The target is the cell wall assembly/cell proliferation coordinating protein (KNR4-like protein) from Ruminococcus.

Target sequence: MDIIDAIRKKYGGNIKLCSPLDDERYEQAKKIMPEELAELLRISNGILETMPHPKTGEIMDIYYIVDPFDDILSETERYHEVHGGEGVAFAGNGAGDSYVLKPDGRIFLMDYIDNDEEFCAESLSAFFE

Starting binder sequence: MRPVRIVPVENEQGDKILFVEINKPEPTEEDIKEALKKAVEEYKLEEGDDSSFIRIIPKNLKYPSGGLPLFSVDQAFEILR

Folding the sequences together gives this model.
């Protein structure tokens, strides 16, 4: 199952895909993140959780499931400033913490207040299972 | 006691979603009520507000928050009653 299909299944179809990352920025992404994440952004530069608004029925955006490339860049910069380790901050929990994809493919949750990380998943695909 | 962290996010539609992190991985109903109360008080939410929402985030949530409840303001007031 490809990763977008896994995300769609996990969220009950309540997602919105974004425009693909262009080729030039895709080449930049490959230089700073594992290929699996760069390929995901090439298909959809960010993925949003959605729901129907309870009063109007119109689709409302909740929060990014996967951040767009520019937000990944800025959040990764913040991660490195606070925590001296390697990794790419590709998502957040909405409350200020970052999910960080390490070069070995594992994912950790970074708590910026306590300045510590906790293991989340063995891979990006496991993270969305 | 570690305070509840509240992060306001405004979406493209102009709705305000308050992400409230509870400093517990498995919050109780009482913890959720306290978090809702703090969000209502800090952001001065009032009954009838249909453009603000609250989502409770447990400590150390292993996966993105999809499927977690999203409380309307009126639902928060009903719980706090």
């Amino acid at each position: 199952m490809d990763i977008i299909d896994a995300i769609r299944k996990k969220y009950g179809g309540n997602i919105k895909l974004c425009s693909p990352l262009d080729d030039e920025r895709y080449e930049q992404a490959k230089k700073i993140m594992p290929e699996e994440l760069a390929e995901l952004l090439r298909i959809s530069n960010g993925i949003l959780e959605t729901m129907p608004h309870p009063k109007t029925g119109e689709i409302m955006d909740i929060y990014y499931i996967v951040d767009p490339f520019d937000d990944i860049l800025s959040e990764t910069e913040r991660y490195h400033e606070v925590h001296g380790g390697e990794g790419v901050a590709f998502a957040g929990n909405g409350a200020g913490d970052s999910y960080v994809l390490k070069p070995d493919g594992r994912i950790f949750l970074m708590d910026y207040i306590d300045n510590d990380e906790e293991f989340c998943a063995e891979s990006l695909s496991a993270f969305f299972e | 006691m570690r305070p509840v962290r509240i992060v306001p996010v405004e979406n493209e539609q102009g709705d305000k979603i308050l992400f409230v992190e509870i400093n517990k991985p498995e919050p109780t109903e009482e913890d959720i009520k306290e978090a809702l109360k703090k969000a209502v008080e800090e952001y001065k939410l009032e009954e009838g507000d249909d453009s603000s929402f609250i989502r409770i985030i447990p400590k150390n949530l292993k996966y993105p928050s999809g499927g977690l409840p999203l409380f309307s303001v009126d639902q928060a007031f009903e719980i706090l009653r």

All structures and effects on binding described here are computed, not measured.

## Step 1: R5N, V7A, I17Y

Binder Arg5 pairs with target Asp97 and touches Ala95 and Ile113, while binder Val7 and Ile17 meet target Ala95 and Ile62, respectively. What follows from R5N, V7A and I17Y?

The changes are predicted to destabilize the complex greatly. Tyr17 gains a hydrogen bond to target Asp61's backbone, but Asn5 only grazes target Ala95. Losing arginine's reach and charge may contribute.

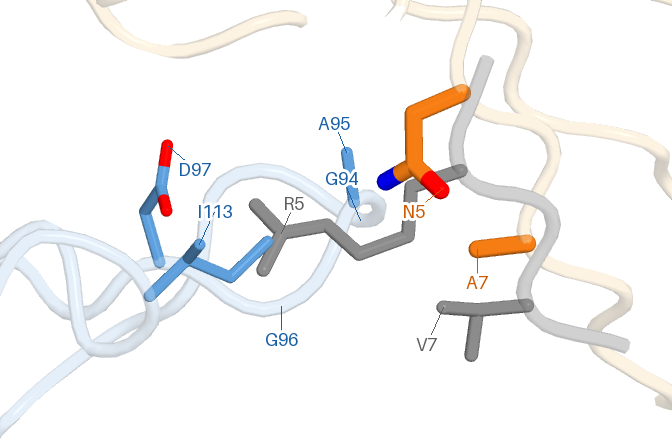
R5N and V7A near target Ala95, Asp97 and Ile113, with old side chains gray, new ones orange and target residues blue. Dashes in these pictures mark polar contacts in a single prediction; some don't hold up in repeat predictions, and the text doesn't count them.

## Step 2: F19N, L61V, G66I

Binder Phe19 covers target Tyr63, Gly94 and Ala95. Binder Leu61's backbone bonds to target Tyr99, and binder Gly66 skims target Tyr11. How do F19N, L61V and G66I fare?

This variant is predicted to bind more weakly. Ile66 reaches target Lys10 and Tyr11, but Asn19 holds only target Gly94, suggesting that its new hydrogen bond cannot replace the ring's packing.

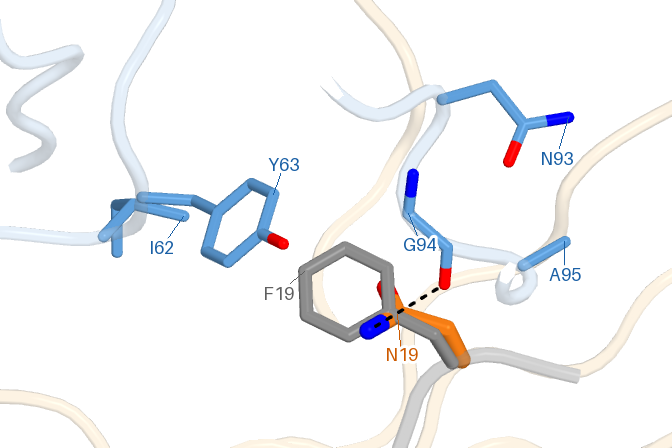
F19N beside target Tyr63, Gly94 and Ala95.

## Step 3: F19Q, F53E, I57H

Binder Phe53 rests against target His53, Pro54 and Met60, while binder Phe19 and Ile57 share target Ala95. What do F19Q, F53E and I57H do?

Much weaker binding is predicted, and the binder cannot be placed reliably. Making three hydrophobic positions polar probably removes too much packing.

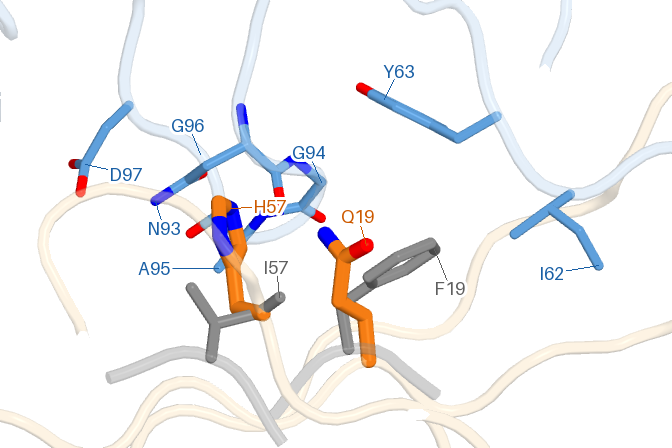
F19Q and I57H, overlaid on the earlier pose, near target Tyr63, Asn93 and Ala95.

## Step 4: V7I, Q13E, R55W

Binder Val7 touches target Ala95, binder Gln13 bonds to target Asp61's backbone, and binder Arg55 pairs with target Glu49. Where do V7I, Q13E and R55W lead?

They are predicted to destabilize the complex severely. Without a trustworthy structure the cause is uncertain, though the added bulk and more negative charge may suit this acidic surface poorly.

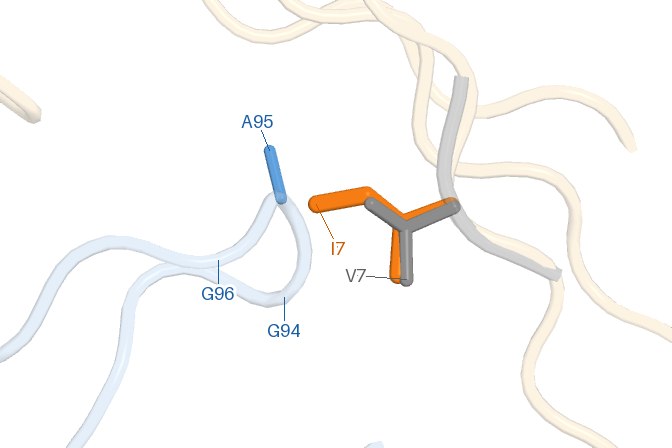
V7I, overlaid on the earlier pose, near target Gly94, Ala95 and Gly96.

## Step 5: V9N

Binder Val9 leans on target Tyr63. Does V9N matter?

Predicted binding is essentially unchanged, so the starting design remains the current lead. Asn9 touches the same ring, suggesting that this contact need not be hydrophobic.

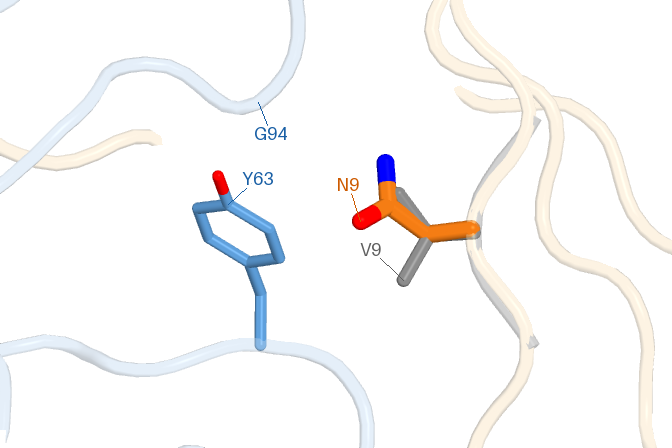
V9N beside target Tyr63 and Gly94.

## Step 6: V7N, D15Q, F19R

Binder Val7 and Phe19 both contact target Ala95, and binder Asp15 meets target Met60. How does the complex respond to V7N, D15Q and F19R?

It is predicted to be less stable. Gln15 keeps its contact, but Asn7 merely brushes the target loop and Arg19 retains only target Gly94. That loop seems to prefer nonpolar cover.

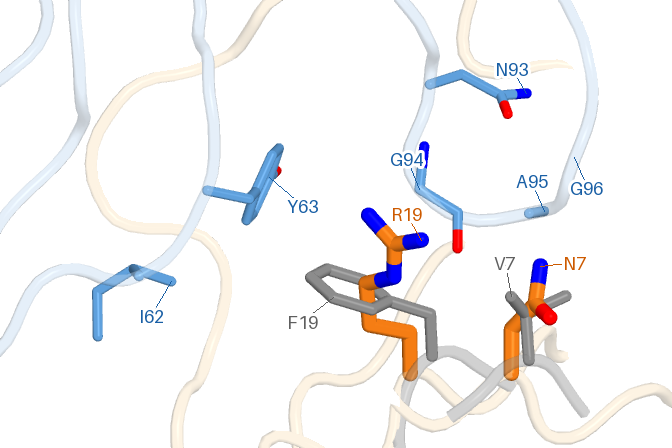
F19R and V7N around target Tyr63, Gly94 and Ala95.

## Step 7: Y63A

The binder's own Tyr63 sits in a loop and bonds through its backbone to target Tyr99. What happens when Y63A removes the ring?

The change is predicted to stabilize the complex, and this design becomes the current lead. Ala63 keeps the bond and meets target Phe127, while binder Pro64 gains target Tyr11, Ile65 and Tyr99. A smaller side chain probably lets the loop settle, despite lost polar bonds to target Glu118.

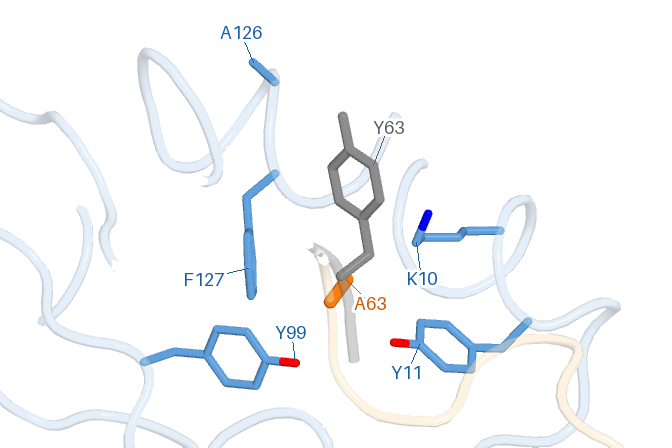
Y63A near target Tyr11, Tyr99 and Phe127.

## Step 8: R2H, D50N, L70V

Binder Arg2 and Asp50 form salt bridges with target Asp111 and Lys55, respectively, and binder Leu70 touches target Met51. What comes of R2H, D50N and L70V?

Predicted binding stays about level, and the changes are dropped. Both bridges disappear, perhaps offset as Val70 adds target Ile62 and binder Lys62 again pairs with target Glu118.

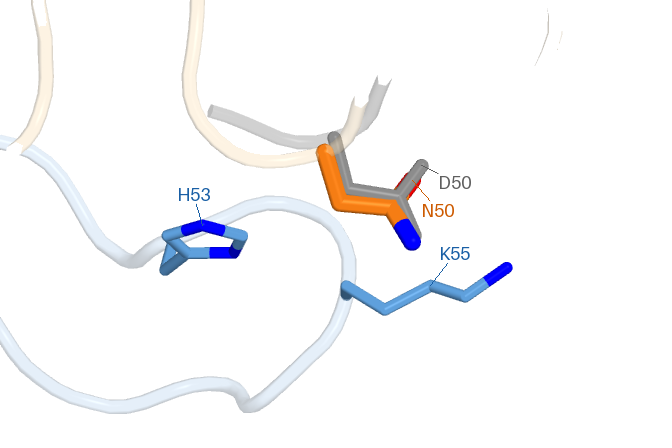
D50N beside target His53 and Lys55.

## Step 9: D15Y, E21R, G66K

Binder Asp15 touches target Met60, binder Glu21 lies near target Asp97, and binder Gly66 grazes target Tyr11. What should we expect from D15Y, E21R and G66K?

The design is predicted to bind more tightly and becomes the current lead. Tyr15 adds target His53 and hydrogen-bonds to Glu58. Arg21 pairs with target Asp97 and Asp111, and Lys66 lies against target Lys10 and Tyr11. Broader packing and relief of charge repulsion are plausible causes, though their shares cannot be separated.

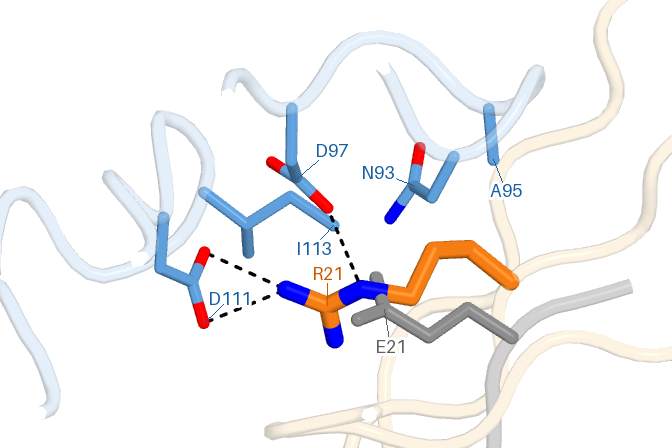
E21R among target Asp97, Asp111 and Ile113.

## Step 10: Y15F, K59R, L70Q

Binder Tyr15 bonds to target Glu58, and binder Leu70 meets target Met51. Binder Lys59 pairs with target Asp111, Asp114 and Asp116. How do Y15F, K59R and L70Q compare?

The variant is predicted to bind far more weakly. Phe15 lacks the hydrogen bond, Arg59 misses target Asp116, and Gln70 makes no lasting contact. Any of these losses could matter.

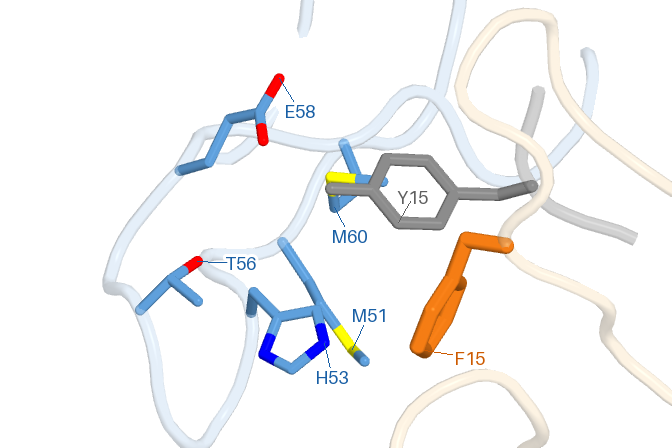
Y15F near target His53, Glu58 and Met60.

## Step 11: V9L, R21M, A63Q

Binder Val9 and Ala63 touch target Tyr63 and Phe127, respectively, while binder Arg21 bridges target Asp97 and Asp111. What is the effect of V9L, R21M and A63Q?

Together they are predicted to destabilize the complex. Leu9 keeps its partner, Met21 retains only target Ala95, and Gln63 adds a bond to target Ala126's backbone. Bulk at binder position 63, or lost contacts with target Asp114 and Asp116, may be responsible.

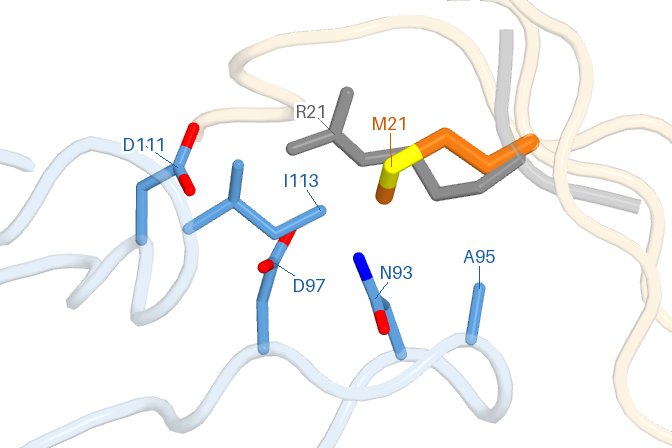
R21M near target Ala95, Asp97 and Asp111.

## Step 12: V9N, I57V, S65G

Binder Val9 meets target Tyr63, binder Ile57 covers target Asn93 and Ala95, and binder Ser65 bonds to target Glu49. Do V9N, I57V and S65G shift the balance?

Tighter binding is predicted, and all three join the current lead. Asn9 and Val57 keep their partners, Gly65 loses the bond, and binder Val4 gains target Ile113. These contacts explain little, though glycine may relax the loop.

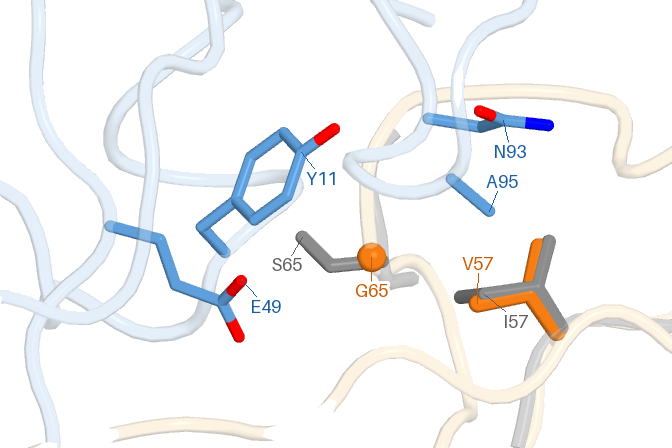
I57V and S65G with target Glu49, Asn93 and Ala95.

## Step 13: F53L

Binder Phe53 sits against target His53, Pro54 and Met60. What does F53L do there?

Predicted stability hardly moves, and Phe53 stays. Leu53 reaches the same residues, so hydrophobic bulk appears sufficient without a ring.

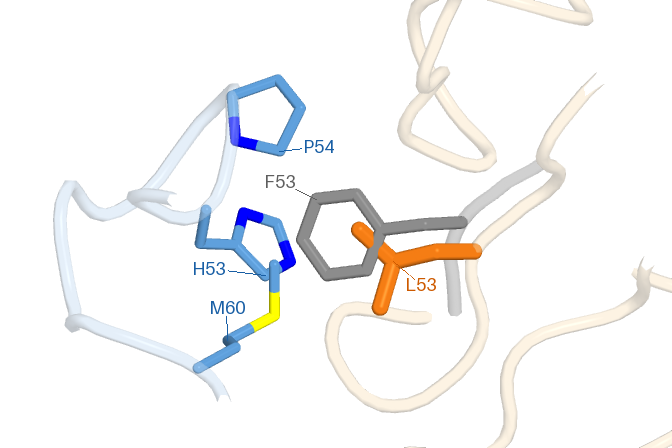
F53L against target His53, Pro54 and Met60.

## Step 14: Y15W, I17L, F19I

Along the binder's second strand, Tyr15, Ile17 and Phe19 contact target Glu58, Ile62 and Tyr63, respectively. How does it take Y15W, I17L and F19I?

A large destabilization is predicted. Leu17 keeps its partner, but Trp15 holds only target Met60 and Ile19 loses target Tyr63. Shape seems to matter here beyond hydrophobicity.

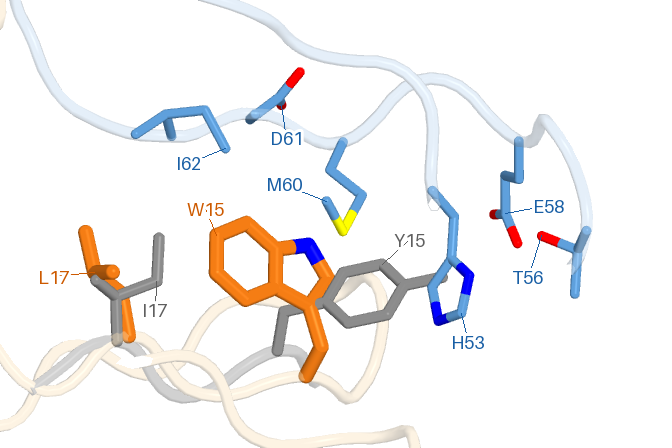
Y15W and I17L near target Glu58, Met60 and Ile62.

## Step 15: R5K, A63M, G65S

Binder Arg5 engages target Ala95, Asp97 and Ile113. Binder Ala63 touches target Phe127, and binder Gly65 skims target Glu49. What about R5K, A63M and G65S?

This design is predicted to bind more weakly. Ser65 regains its bond and Met63 shifts to target Lys10, Tyr11 and Phe128. Lys5 loses arginine's contacts and approaches the positive target Arg78, suggesting that charge alone is insufficient there.

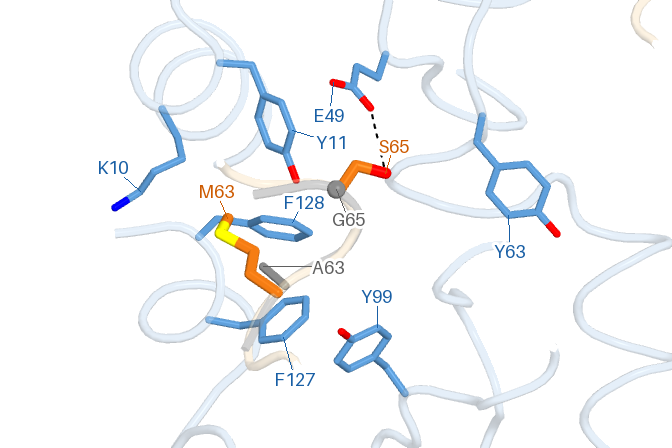
A63M and G65S near target Tyr11, Glu49, Phe127 and Phe128.

## Step 16: L61F

Binder Leu61 bonds to target Tyr99 through its backbone. Does L61F make a difference?

It is predicted to destabilize the complex. The bond survives, but binder Ala63 leaves target Phe127 and binder Arg5 loses target Asp97. The ring may displace the loop.

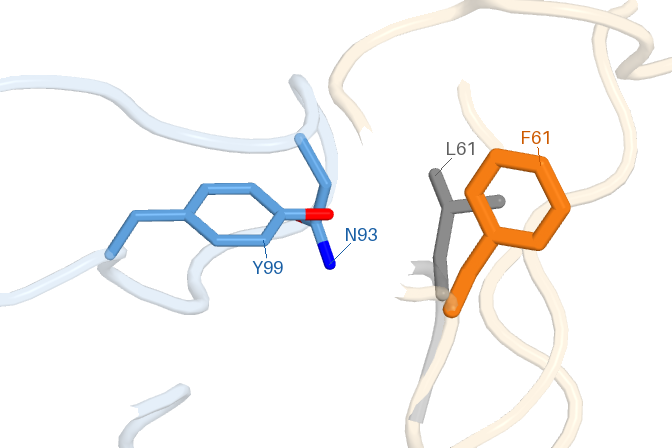
L61F beside target Asn93 and Tyr99.

## Step 17: R21H

Binder Arg21 pairs with target Asp97 and Asp111 and touches Ala95 and Ile113. How does R21H fare?

Predicted binding is about the same, and Arg21 stays. His21 touches only target Ala95, so avoiding a negative charge here may count for more than forming salt bridges.

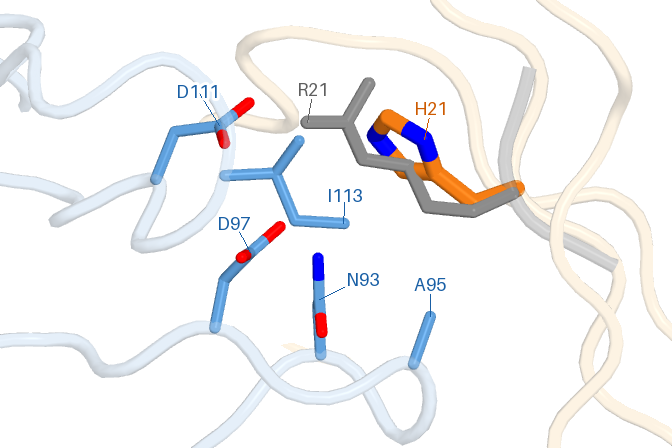
R21H near target Ala95, Asp97 and Asp111.

## What the predictions favor

The best design comes from step 12. It carries V9N, D15Y, E21R, I57V, Y63A, S65G and G66K, and is predicted to bind far more tightly than the start.

Final binder sequence: MRPVRIVPNENEQGYKILFVRINKPEPTEEDIKEALKKAVEEYKLEEGDDSSFIRIVPKNLKAPGKGLPLFSVDQAFEILR

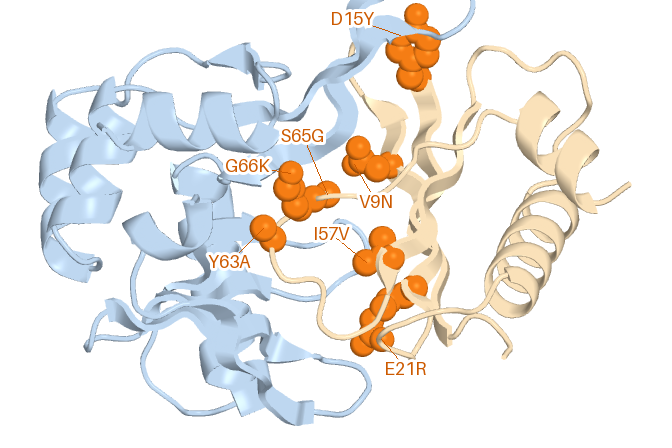
The final complex, with the target pale blue, the binder pale orange and changed side chains as orange spheres.

The predictions favor nonpolar cover over the target loop around Ala95, supplied by binder Val7, Phe19 and Val57. Binder Arg5 and Lys59 meet the neighboring target aspartates, and binder position 21 accepts arginine or histidine. Around target His53 and Met60, the preference is for binder Tyr15, with phenylalanine or leucine at binder position 53. The binder loop does best with Leu61 and small residues at 63 and 65.

The predictions disfavor replacing binder Arg5, Tyr15 or Phe19, making the hydrophobic patch polar, placing an acid beside target Asp97, and adding bulk at binder positions 61 or 63. Most of these preferences are inferred from combined changes, with only the bulk effects isolated.